# Designing a minibinder against GLE1, mutation by mutation

A glutamate in one of the target's loops is the most distinctive residue at this site. The starting binder is modelled reaching it with both backbone and side-chain hydrogen bonds, while also contacting the arginine next door. The target is nuclear export factor GLE1 from Pseudomonadota, and the binder is a 65-residue miniprotein.

Target sequence: MKLRHIPFCAAMAFASAGALAHVTLEQPQAAPGARYKAVLKVTHGCSGSPTVVVDVTLPPGVRGARPMPKPGWKLEVLREPLAQPYQSHGRTVTEDATRIRWTARTPDDALASAHYDEFVVVASMPDQAGTLYWPVTQLCERGRLDWTEVPGPGKPFDTLTAPAAVLEVR

Starting binder: MKTREERALSFSEIYKEFKEEQKKKGLSLDPDDPEFLDRWLKYYRKRLKEIEKEEEEEEKKKKKK

That glutamate is target E141. The binder's opening loop and first helix meet it, along with target R142, V52, T106 and P107. The second helix lies across the target's strands, passing K74, E76, R101 and T103 and reaching R144.

All structures and binding outcomes here are computed, and none has been tested at the bench. Each candidate mutates the template, meaning the best binder so far, and is compared with it.

## Candidate 1: E6M and S10I

Both positions are in the binder's opening loop. E6 has no steady contact, while S10 hydrogen-bonds to target E141 and rests against E141 and R142.

The pair is predicted to impair binding severely and is dropped. No reliable bound arrangement emerges. Isoleucine removes a hydroxyl and may crowd the target loop, but its effect cannot be separated from the methionine's.

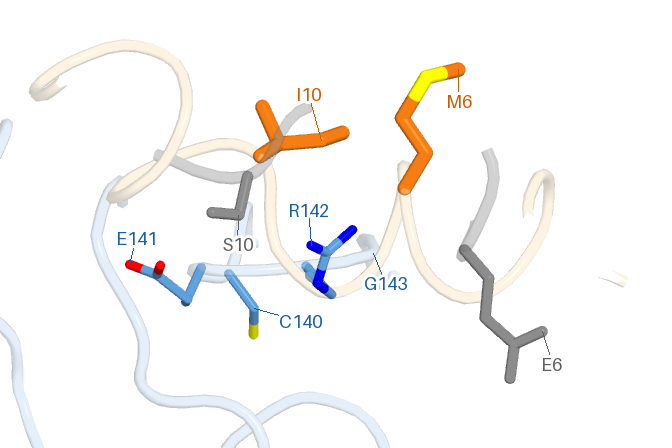
S10I and E6M are overlaid on the template's pose near target E141 and R142, with old side chains gray, new ones orange and target residues blue. Each close-up shows one of several predicted models, with close polar atoms joined by dashes; a bond that most other predictions lack is treated as absent in the text.

## Candidate 2: F11I

F11, in the binder's first helix, nestles among target V52, T106, P107 and E141, and its backbone hydrogen-bonds to that of E141.

The predicted effect is strongly negative, so F11 stays. The variant cannot be placed confidently on the target. Isoleucine is still hydrophobic, which suggests that this spot needs the reach or flat face of the ring.

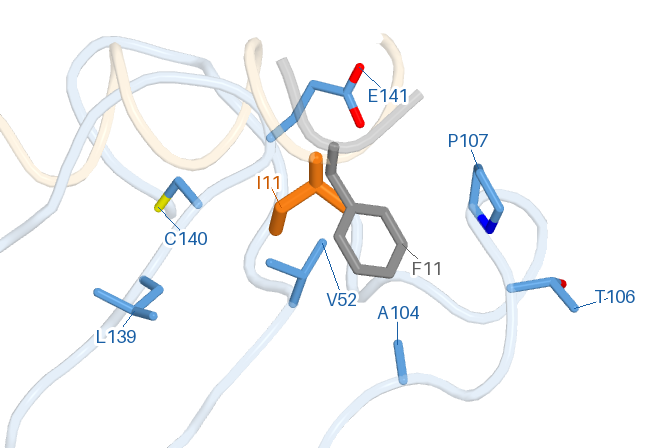
F11I is overlaid on the template's pose among target V52, T106, P107 and E141.

## Candidate 3: L48V and E52N

In the second helix, L48 only grazes target L139, and E52 forms a salt bridge with target R144.

This candidate is predicted to bind much worse and is set aside. Its position on the target is uncertain. Neutral asparagine cannot keep the salt bridge, a plausible cause, though both new residues also favor helices less than the old ones.

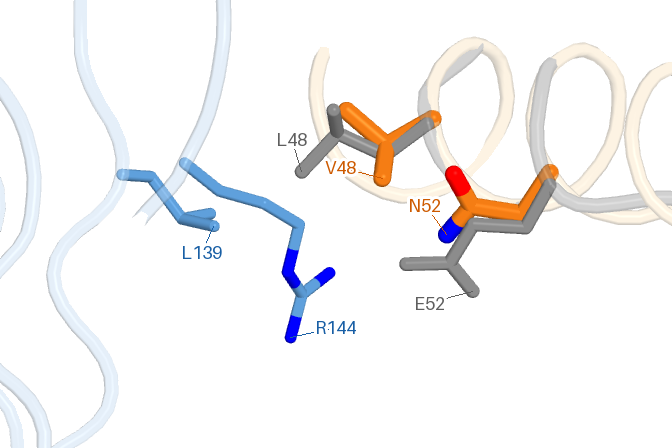
E52N and L48V are overlaid on the template's pose near target R144 and L139.

## Candidate 4: Y15F and W40Y

Y15 in the first helix leans on target T106 and P107. W40 in the second donates a hydrogen bond to the backbone of target R105.

Together the mutations are predicted to be very harmful, and the template stands. There is no trustworthy complex to inspect. Both positions remain aromatic, but one loses a hydroxyl and the other changes ring shape and donor position. Either could be responsible.

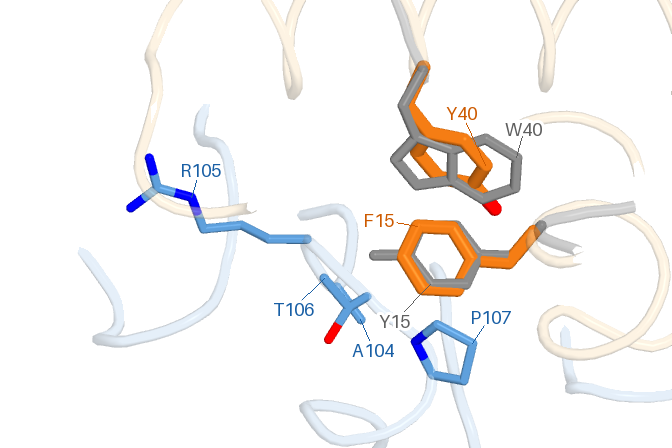
Y15F and W40Y are overlaid on the template's pose beside target R105, T106 and P107.

## Candidate 5: E52L

Here only binder E52, the salt-bridge partner of target R144, changes.

Leucine is predicted to impair binding and is not kept. Again the binder finds no convincing placement. Since leucine suits a helix well, the missing negative charge is the likelier explanation.

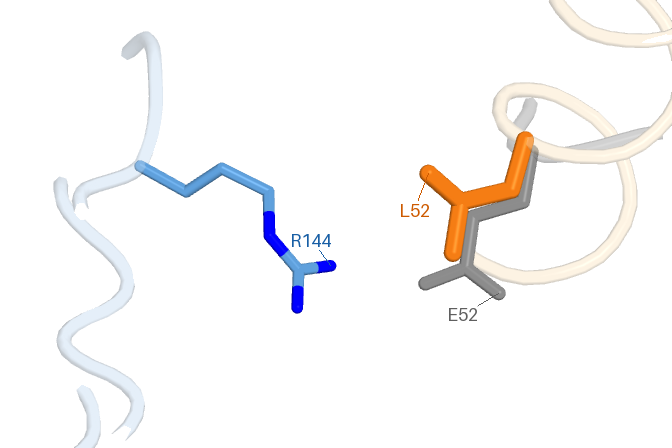
E52L is overlaid on the template's pose opposite target R144.

## Candidate 6: E6W and E13Y

Loop residue E6 has no regular partner, whereas E13 in the first helix pairs with target R142.

The predicted effect is negative, and neither mutation carries forward. The binding mode is unresolved. Losing the R142 salt bridge could account for this, although the bulky tryptophan may contribute.

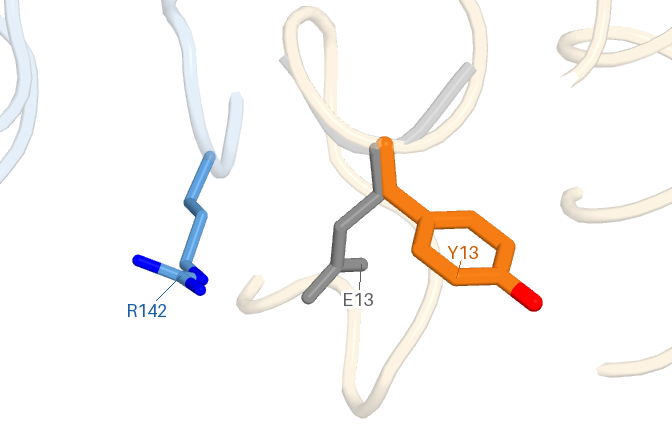
E13Y is shown with target R142.

## Candidate 7: E6D and L9Y

Both sit in the opening loop, where E6 holds no lasting contact and L9 brushes target R142.

These mutations are predicted to be harmless, with no gain to justify a new template. D6 stays unengaged, and Y9 merely skims target E141 and R142. Both side chains seem peripheral to the interface.

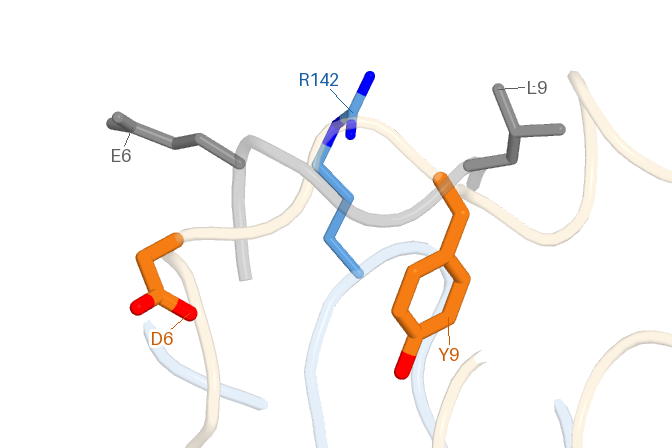
L9Y and E6D are shown near target R142.

## Candidate 8: R45I and E52R

R45, in the second helix, forms a salt bridge with target E76 but lies near the positive target R101. Binder E52 pairs with target R144.

The combination is predicted to bind far worse and is discarded. It yields no dependable bound structure. Both salt bridges are removed, and R52 would face a like charge, so the isoleucine cannot be judged alone.

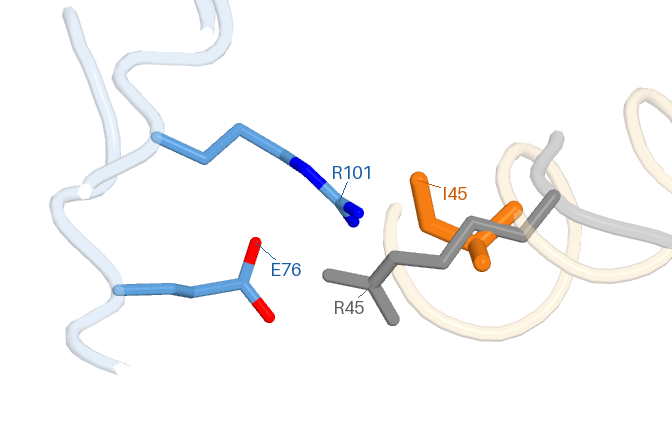
R45I is shown with target E76 and R101.

## Candidate 9: R45E

This reverses the charge of binder R45, which sits between its partner, target E76, and the like-charged target R101.

The reversal is predicted to be harmful, so the template is unchanged. The model settles on no clear docking. Glutamate might attract R101 but would repel E76, probably just exchanging one conflict for another.

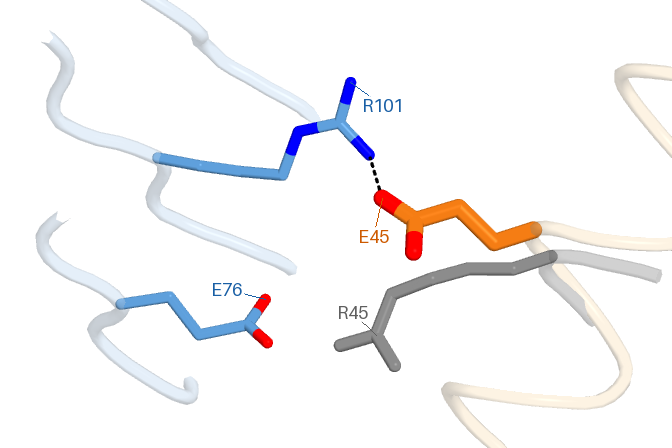
R45E is shown with target E76 and R101.

## Candidate 10: R45F

Binder R45, with its bridge to target E76 and its proximity to target R101, now gives way to an uncharged ring.

The mutation is predicted to improve binding greatly, and this becomes the template. F45 lies against target V53, R101 and T103. A ring can cover valine, threonine's methyl group and the hydrocarbon stretch of arginine without any charge conflict. That apparently outweighs the lost salt bridge.

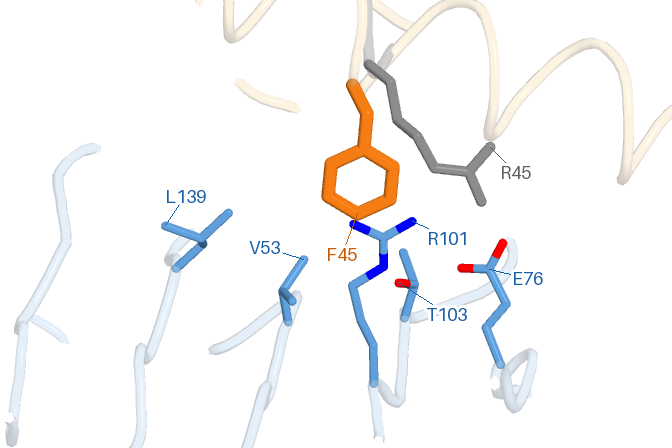
R45F is shown among target V53, E76, R101, T103 and L139.

## Candidate 11: L37Q and E55L

In the second helix, L37 rests on target K74 and R105, while E55 has no steady contact.

The predicted effect is positive, and both mutations join F45 in the template. Q37 keeps the contact with R105, and L55 remains unengaged. Binder D38 gains a salt bridge to target K74, the backbone of binder E5 gains a hydrogen bond to target R142, and binder F11 trades target T106 for A104. Glutamine may suit these charged surroundings and leave K74 freer to pair, but neither mutation is tested alone.

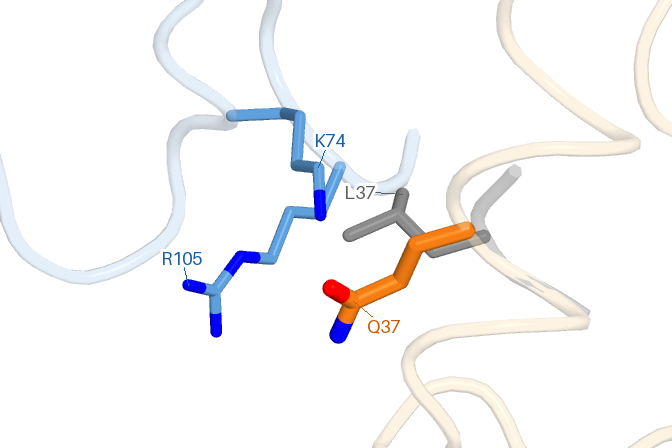
L37Q is shown with target K74 and R105.

## Candidate 12: S10G and E13D

Binder S10 hydrogen-bonds to target E141 and touches R142, the salt-bridge partner of binder E13.

Predicted binding is essentially unchanged, and the template stays. G10 makes only light contact, while binder F11 adds a backbone hydrogen bond to E141. D13 keeps the salt bridge despite lying near the negative E141. The backbone bond may make up for the missing hydroxyl.

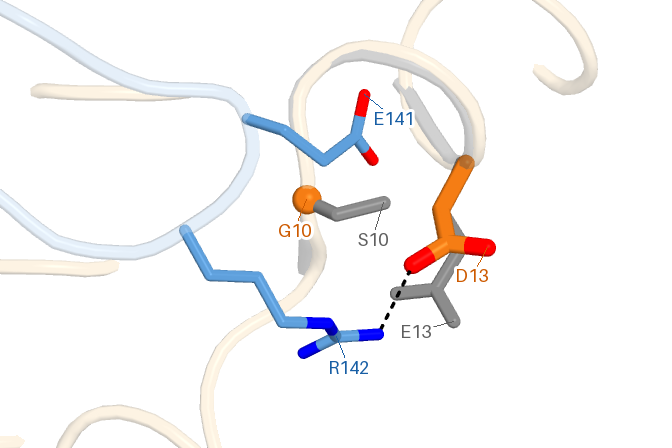
S10G and E13D are shown with target E141 and R142.

## Candidate 13: L48I

L48 in the second helix has only a glancing contact with target L139.

The predicted effect is neutral, so L48 remains. Isoleucine grazes L139 too, suggesting little demand for an exact shape here. Elsewhere, binder F11 regains target T106 and binder E5 loses its bond to target R142.

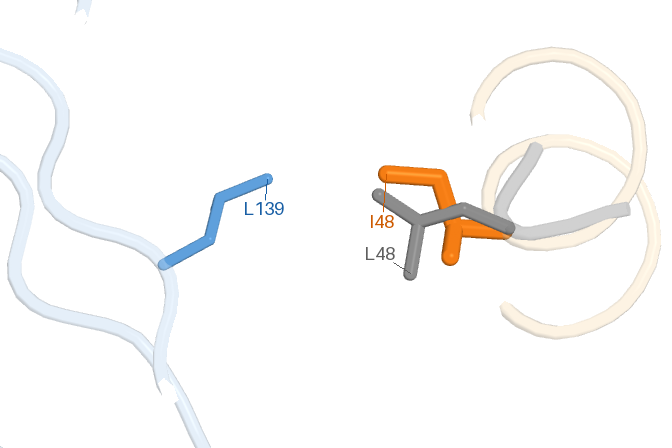
L48I is shown with target L139.

## Candidate 14: W40F and L41T

Binder W40 hydrogen-bonds to the backbone of target R105, and neighboring L41 covers target K74, E76 and T103.

The pair is predicted to be harmless, but is not adopted. F40 rests on R105 without the hydrogen bond, T41 just reaches K74 and E76, and binder F11 picks up target T106. In this template, neither the bond nor the full leucine contact looks essential.

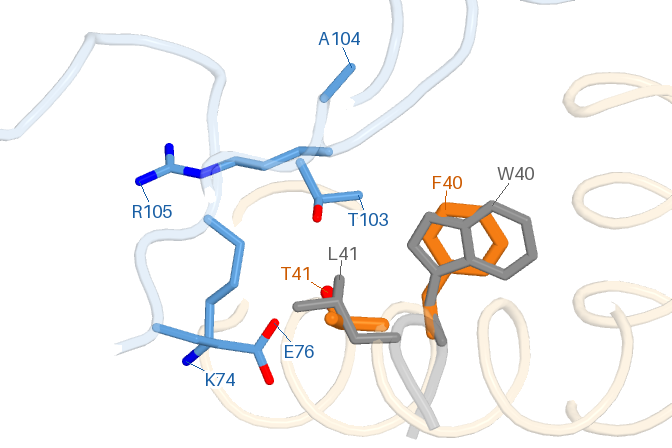
L41T and W40F are shown near target K74, E76, T103 and R105.

## Candidate 15: E13D and F45T

Binder E13 pairs with target R142, and binder F45 spans target V53, R101 and T103.

This candidate is predicted to bind much worse and is dropped. D13 preserves the salt bridge, but T45 makes only faint contact with R101. Since E13D was tolerated in candidate 12, losing the ring is the probable cause. Being uncharged seems insufficient at position 45 without enough surface to cover the patch.

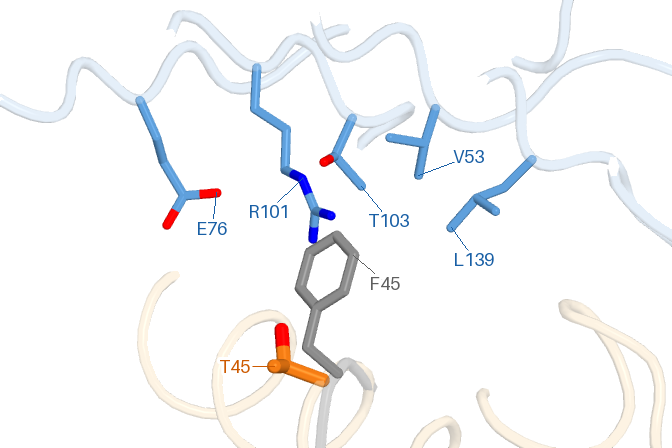
F45T is shown among target V53, R101 and T103.

## Candidate 16: S12N

S12, early in the first helix, touches target P107 and hydrogen-bonds to target E141 through both its backbone and its side chain.

Asparagine is predicted to impair binding, so serine stays. N12 touches both residues but makes no hydrogen bond to E141. Binder S10 also loses its hold on E141, although binder F11 gains target T106. The larger amide probably disturbs a closely spaced set of donors.

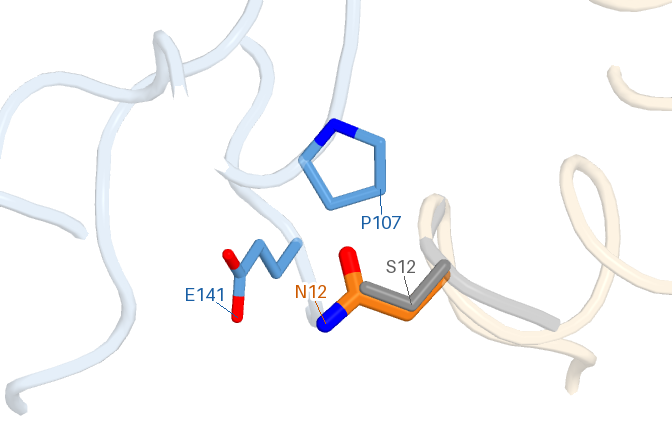
S12N is shown with target P107 and E141.

## Candidate 17: M1Q and S10G

M1, at the binder's tip, has no regular contact. S10 hydrogen-bonds to target E141 and lies against R142.

The changes are predicted to leave binding about level, and the template holds. Q1 stays unengaged, G10 skims the target loop, and binder F11 again adds a backbone bond to E141. The hydroxyl at position 10 appears dispensable.

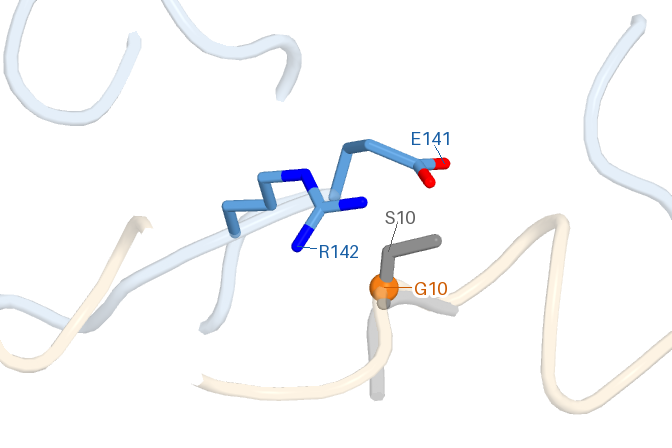
S10G is shown with target E141 and R142.

## Candidate 18: E6L

In the current template, loop residue E6 lightly brushes target R142.

Leucine is predicted to make little difference and is not retained. L6 has no steady contact, and binder E5 loses its backbone bond to R142. Neither interaction seems to matter much.

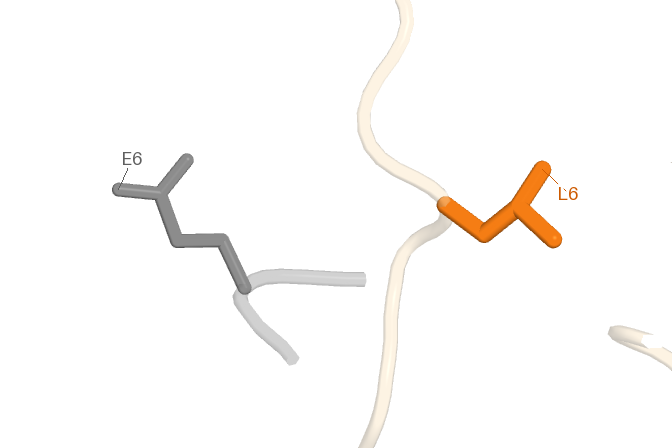
E6L is shown with the old binder overlaid on the new pose, with no target residue close enough to draw.

## Candidate 19: S10G and W40F

Two binder hydrogen-bond donors change together: S10, which bonds to target E141, and W40, which bonds to the backbone of target R105.

The predicted effect is again neutral, leaving the template in place. G10 grazes target E141 and R142, and F40 grazes target A104 and R105. Binder F11 adds a backbone bond to E141 and contact with target T106, while binder Q37 reaches target K74. These adjustments may offset the losses.

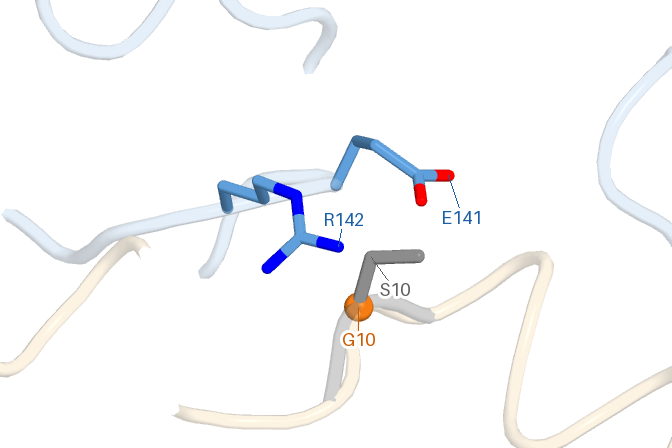
S10G is shown beside target E141 and R142.

## The resulting design

The best design is candidate 11, carrying L37Q, R45F and E55L. It has a confidently modelled interface and is predicted to bind far better than the starting binder.

Final sequence: MKTREERALSFSEIYKEFKEEQKKKGLSLDPDDPEFQDRWLKYYFKRLKEIEKELEEEEKKKKKK

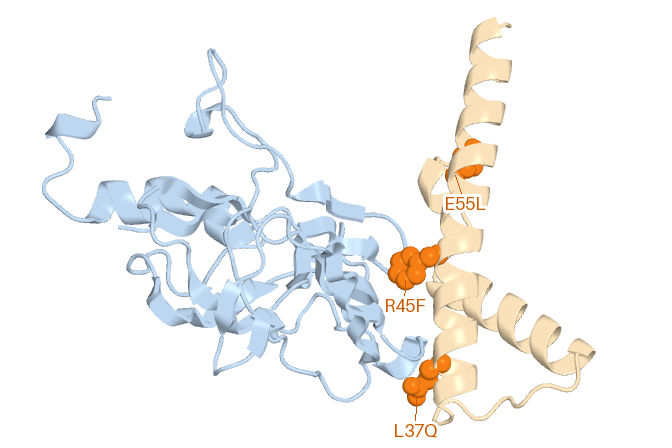
The whole final complex shows the target in pale blue, the binder in pale orange and the changed side chains as orange spheres.

## What this target wants

The predictions favor an aromatic ring at each of two binder positions. F11 fits against target V52, A104, P107 and E141, and F45 covers target V53, R101 and T103. Avoid isoleucine at 11, and a charged or small side chain at 45.

Around target E141, they favor small side chains and available backbone donors. Keep serine at binder position 12, where asparagine is predicted to be harmful. Position 10 accepts serine or glycine, while isoleucine is suspect, though only tested in a pair.

Acidic binder residues suit the target's positive charges. E52 faces target R144, and every candidate replacing it is predicted to bind worse. Glutamate or aspartate at 13 pairs with target R142, and D38 pairs with target K74 in the design carrying Q37 and L55, which are favored as a pair.

Binder positions 6, 9, 40, 41 and 48 tolerate at least some substitutions. Y15 is safest left against target T106 and P107, since its only replacement came in a pair predicted to be very harmful.